The target is the bacterial divalent-cation tolerance protein CutA.

Target sequence: MEYIIVFCTTDNKENAELIAHTLVKEKLAACTNIIPQINSIYTWKEQIVQDEELLLLIKTRKELFEEVKNRILSLHNYEIPEIISVNINDGSKSYLDWIKENTTKKDCL

Starting binder: GAEESRRLIAAALEEAVRVYEANGGDSAAALRFADENFRDYLGPRVYKELRRQLSRWLVEQLQ

Predicted complex (target, then binder):
Amino acid sequence: MEYIIVFCTTDNKENAELIAHTLVKEKLAACTNIIPQINSIYTWKEQIVQDEELLLLIKTRKELFEEVKNRILSLHNYEIPEIISVNINDGSKSYLDWIKENTTKKDCL
Amino acid sequence: GAEESRRLIAAALEEAVRVYEANGGDSAAALRFADENFRDYLGPRVYKELRRQLSRWLVEQLQ
């Protein structure tokens, strides 16, 4: 079983909460952390811009990445949102088991 | 003005809520409807506020 953290940014608390609640309710994520304040510095149209954003840390199973991505795209207010992931190389067994338990859908429901 | 923007947002929100309800409580459908019908019409600042209010309303439905 492989586990990942998916990173996603958004520009308002309400959209971040909608995404986080939806992913957890649908068992696409075991947990979503919302970091309420980041500064994003990047090049846009050949100029350096700075925006204030929120950062989502989404804990889930690697095999769910495409479903998580597509669900975020359906809810996100950006046209091209940032959605990337990293592998969780190590974690406590009980915590990783908890991720698995909370991202497993019951087939007959 | 701000009062006109509030009225436009309230009307747009009511329509998006109707779409949510008509589609069996579908957040994605409501958001897609808002994007398609109001993004260009309202302009970027007013539309951003509509999306914030709609997202808040949708979260309330999940709780």

Nothing here rests on binding measurements; every structure and every effect is a prediction.

The first mutant is L62→Q, in the binder's third helix, where the leucine rests against the target's H21 and K25. Predicted binding is greatly reduced. The complex can no longer be modelled with confidence, which suggests that this spot needs a nonpolar side chain and that a polar amide is a poor substitute.

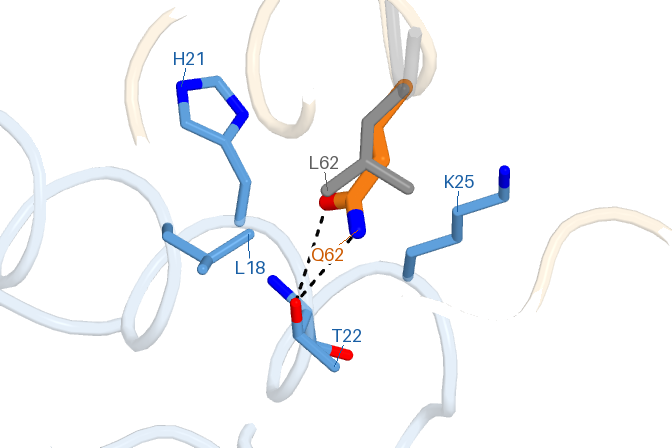
L62→Q near target L18, H21, T22 and K25, with the old side chain in gray, the new one in orange and the target's residues in blue. Each close-up shows one of several predicted models, with close polar atoms joined by dashes; some don't hold up in repeat predictions, and the text doesn't count them.

Again from the starting design, R39→L in helix 2 is paired with R56→H in helix 3. R39 only grazes the target's N77, while R56 lies against its E14. Computed binding goes down. H56 still meets E14, but L39 makes no lasting contact. Both swaps remove a positive charge facing an acidic target, so either could be responsible.

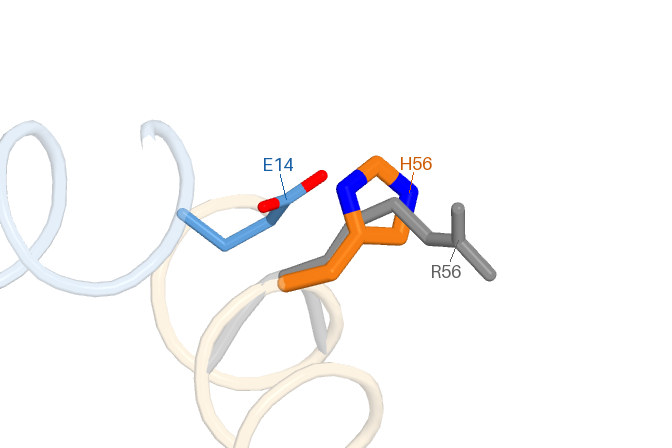
R56→H beside target E14.

R51→S shortens a helix 3 arginine that hydrogen-bonds to the backbone of target L75 and H76 and leans on N77. Predicted affinity decreases. The serine only brushes N77, and although binder R39 picks up a hydrogen bond to the N77 backbone, that does not compensate. Arginine's reach and hydrogen-bond donors seem to matter where the target's helix runs out into a loop.

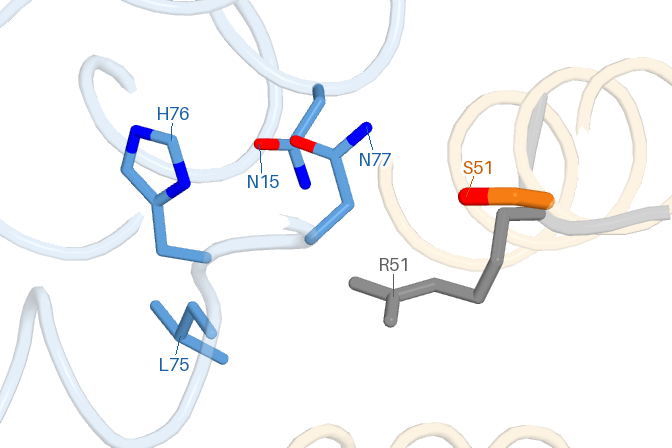
R51→S with target N15, L75, H76 and N77.

The next mutant combines A28→V, L31→E and R52→Y. In helix 2, A28 sits against target S74 and L31 against L75; in helix 3, R52 forms a salt bridge with E14. Computed binding drops sharply, and no reliable placement of the binder emerges. A carboxylate against a leucine and the loss of a salt bridge are both plausible causes, but the swaps cannot be separated.

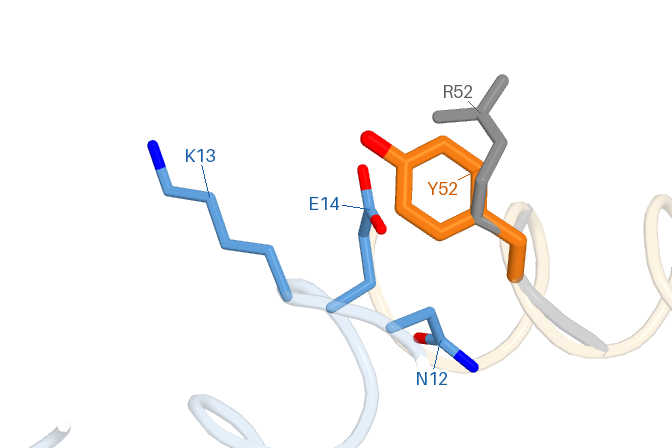
R52→Y near target N12, K13 and E14, with the mutant laid onto the earlier design's pose.

A28→P and R51→A together replace the alanine on target S74 and the arginine that bonds to the L75 and H76 backbone. Predicted binding is reduced, and the binder's position becomes uncertain. Alanine cannot supply the arginine's hydrogen bonds, which fits the serine result, though proline may also disturb helix 2.

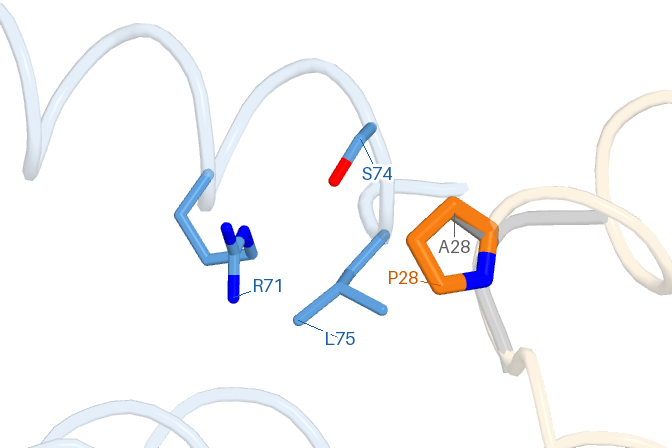
A28→P near target R71, S74 and L75.

L31→V trims the side chain resting on target L75. Predicted affinity increases, and this becomes the best design so far. The valine keeps the L75 contact, while binder S55 now hydrogen-bonds to N15 and touches L18, and R39 bonds to the N77 backbone. Perhaps the smaller hydrophobic group lets both helices settle more snugly.

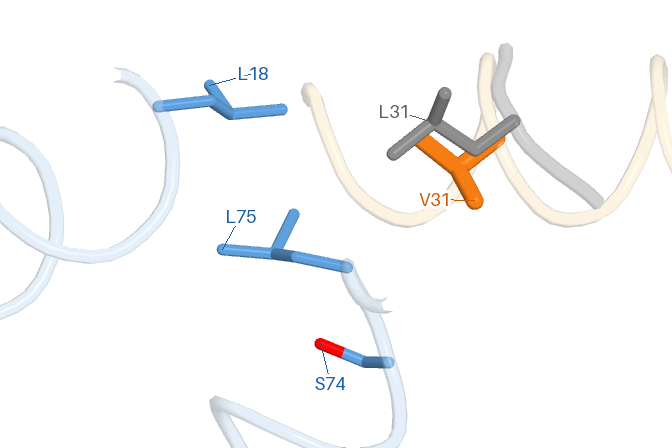
L31→V with target L18, S74 and L75.

On that background, R39→A removes the arginine bonded to the N77 backbone, and L62→F enlarges the leucine lying on target H21, T22 and K25. Predicted binding is essentially unchanged, and neither swap is kept. A39 has no stable contact, while F62 covers the same residues as leucine. An aromatic ring appears acceptable there, although a gain at one position could be masking a loss at the other.

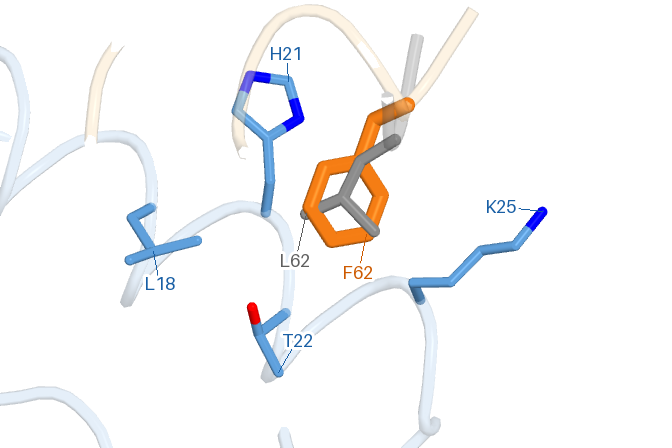
L62→F with target L18, H21, T22 and K25.

V31→H, R51→T and R56→N come next, altering the valine on target L75, the arginine on N77 and the L75 backbone, and the arginine on E14. Predicted affinity decreases steeply, leaving no trustworthy model of the complex. A nonpolar contact turns polar and two long cations are shortened and neutralized, so the damage may well be shared.

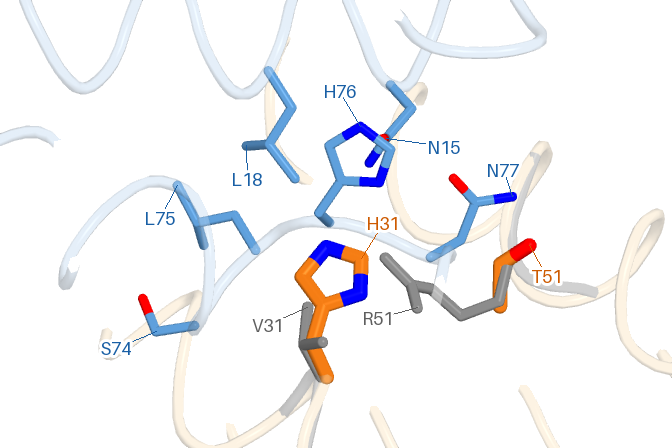
R51→T and V31→H near target N15, L18 and S74 to N77, with the mutant laid onto the earlier design's pose.

R51→M is combined with L62→E, changing that same arginine and the leucine on target H21, T22 and K25. Computed binding goes far down, and the binder finds no well-defined position. Methionine has length but lacks arginine's donors, and glutamate puts a charge where glutamine was already poorly tolerated. Either could contribute.

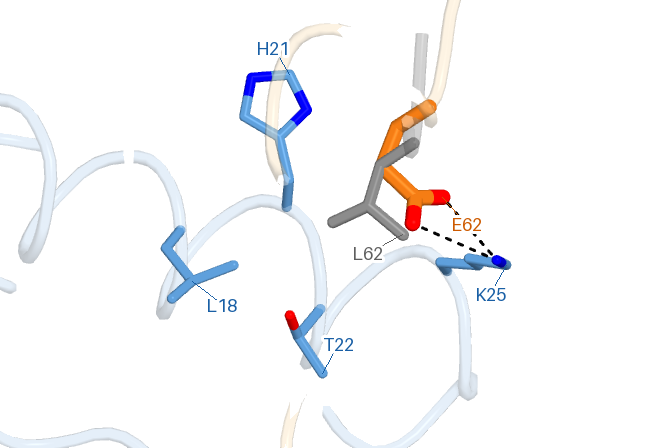
L62→E near target L18, H21, T22 and K25.

D35→K reverses the charge of a helix 2 residue with no regular target contact, and V59→L extends a helix 3 valine that sits on target E17, L18 and H21. Predicted binding is improved, and both swaps join V31 in the best design so far. K35 lightly touches L73 and H76, and L59 lies on E17 and H21. Binder R39 trades its N77 backbone bond for a salt bridge with E79, and R51 adds hydrogen bonds to N77 and the H76 backbone. Removing an acid near the binder's arginines may free them to engage the target loop, but a better fit at 59 could matter as much.

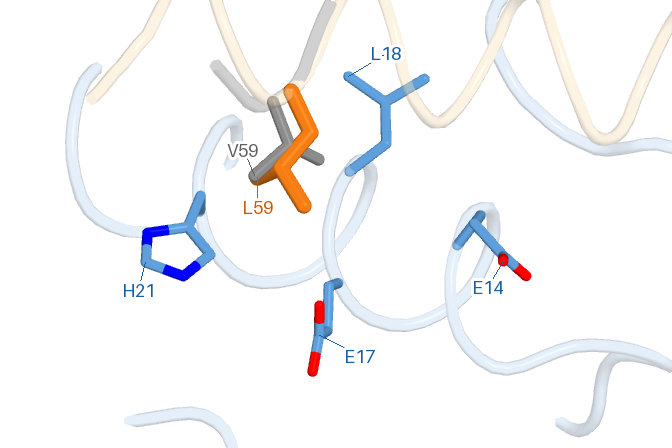
V59→L with target E14, E17, L18 and H21.

The following mutant carries P44→E, at a helix 3 position that stays off the target, and L62→I, at the leucine now resting on H21 and T22. Computed binding hardly moves, so the pair is set aside. E44 remains out of contact, I62 keeps leucine's partners, and binder Q63 gains a hydrogen bond to H21. One branched hydrocarbon apparently serves about as well as the other.

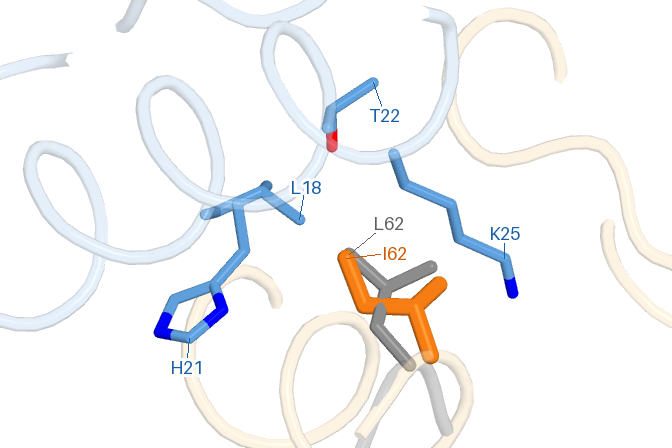
L62→I with target L18, H21, T22 and K25.

V46→A shrinks another helix 3 residue that has no steady partner on the target. Predicted binding is about the same, and the swap is not retained. The alanine does not engage the target either, and the binder seems to tolerate the smaller side chain.

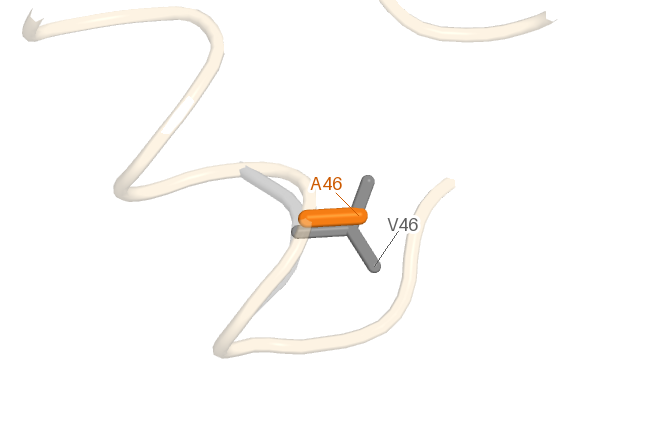
V46→A, with no target residue close enough to be drawn.

P44→E is then tried alone, again replacing the proline that lies clear of the target. Predicted affinity stays level, and the best design so far stands. The glutamate finds no partner, so this swap looks neutral by itself, as does L62→I by implication.

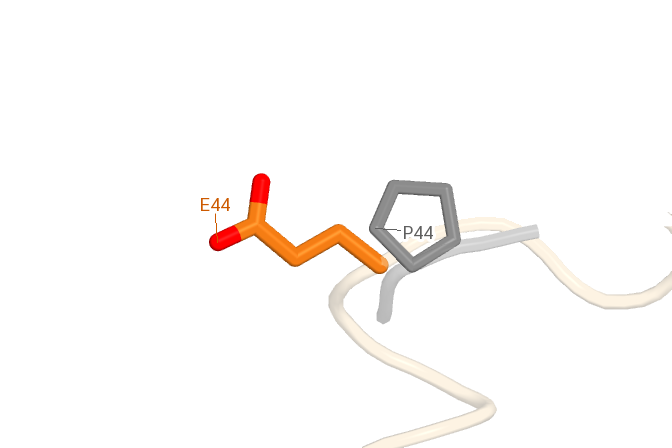
P44→E, with no target residue near enough to be shown.

A28→L, V31→Y and K48→R are made together. A28 skims target R71, S74 and L75, V31 rests on L75, and K48 in helix 3 forms a salt bridge with D11. Predicted binding is severely reduced, and the docking becomes unreliable. Since arginine preserves the charge at 48, crowding by the two larger helix 2 residues is the likelier explanation, though no swap is tested alone.

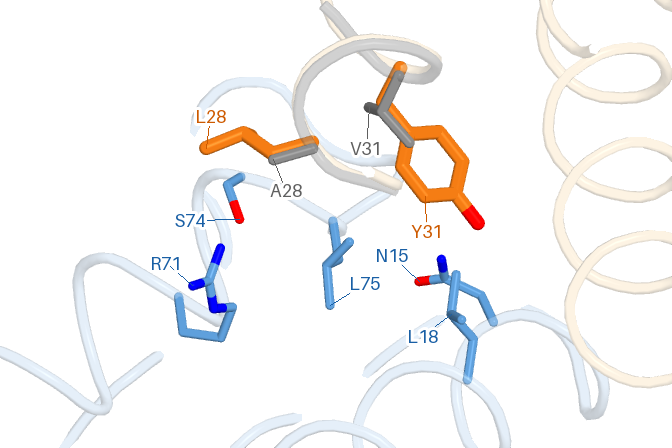
V31→Y and A28→L near target N15, L18, R71, S74 and L75, with the mutant laid onto the earlier design's pose.

P44→E and L62→I return, now with L50→F in helix 3. Of the old residues, only L62 has steady target contacts, with H21 and T22. Computed binding goes up, and all three swaps are carried forward. I62 keeps those contacts, while E44 and F50 stay off the target. Binder K35 gains a hydrogen bond to the H76 backbone and R39 settles against E79, but the K48–D11 salt bridge, R51's bond to the L75 backbone and S55's contact with L18 are lost. Because the other two swaps were neutral together, L50→F appears to make the difference in this setting. The contacts do not explain why; it may alter packing within the binder.

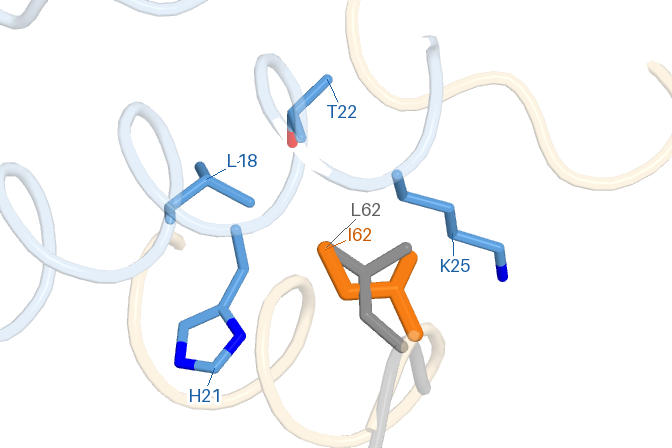
L62→I, in the mutant that also carries P44→E and L50→F, with target L18, H21, T22 and K25.

K35→R and R51→H change two residues that hydrogen-bond to the target's H76 backbone, with R51 also bonding to and lying along N77. Predicted affinity decreases. R35 bonds to the backbone of both L73 and H76, and binder S55 and Q63 gain packing on L18 and H21 respectively, but H51 only rests on N77, without the arginine's hydrogen bonds. That loss is the probable cause, in keeping with the other replacements at 51.

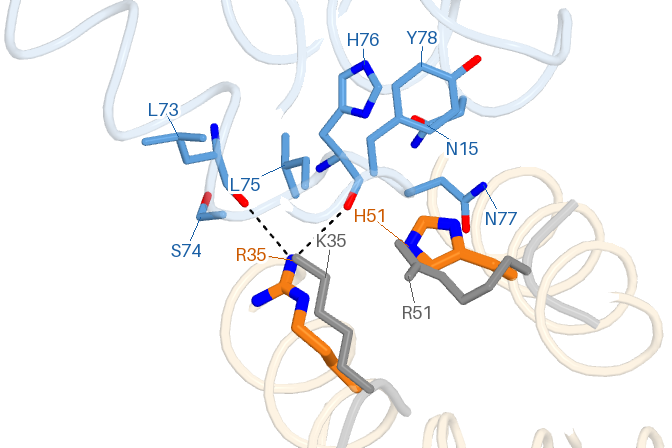
K35→R and R51→H with target N15 and L73 to Y78.

The best design overall therefore carries L31→V, D35→K, P44→E, L50→F, V59→L and L62→I. Its predicted binding is far better than that of the starting design, and its interface is modelled with confidence.

Final binder: GAEESRRLIAAALEEAVRVYEANGGDSAAAVRFAKENFRDYLGERVYKEFRRQLSRWLLEQIQ

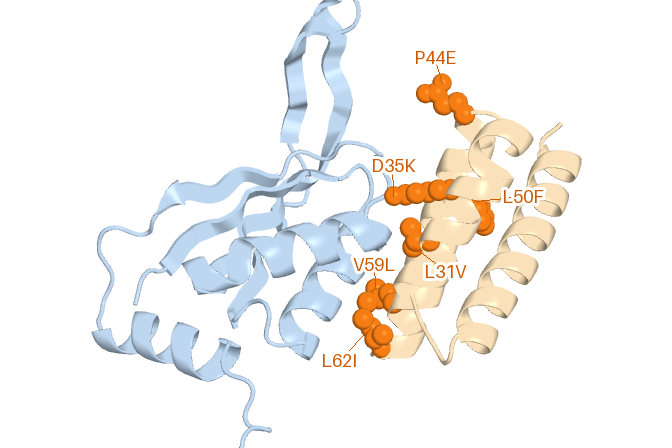
The final complex, with the target in pale blue, the binder in pale orange and the side chains that differ from the start as orange spheres.

For this target, the predictions favor a binder with nonpolar contacts flanked by long, positively charged side chains. Binder L58, L59 and I62 cover the target helix at E17, L18, H21 and T22, with hydrogen bonds from S55 to N15 and from Q63 to H21 on either side. Position 62 should stay hydrophobic: leucine, isoleucine and apparently phenylalanine serve, whereas mutants with glutamine or glutamate fare much worse. Against target S74 and L75, the predictions favor small residues, alanine at 28 and valine at 31; bulky, polar or proline replacements appear only in combinations that lower computed binding.

The target's H76 to E79 loop suits hydrogen-bond donors and positive charge, supplied by binder K35, R39 and above all R51. Every mutant that replaces R51 has lower predicted affinity, while R39 looks more dispensable. On the acidic patch at target D11 and E14, R52 and R56 form salt bridges with E14 and are best kept, though neither is tested alone, and K48's salt bridge to D11 can be given up. Away from the interface, positions 44 and 46 tolerate the swaps tried, and phenylalanine at 50 is favored even without a steady contact with the target.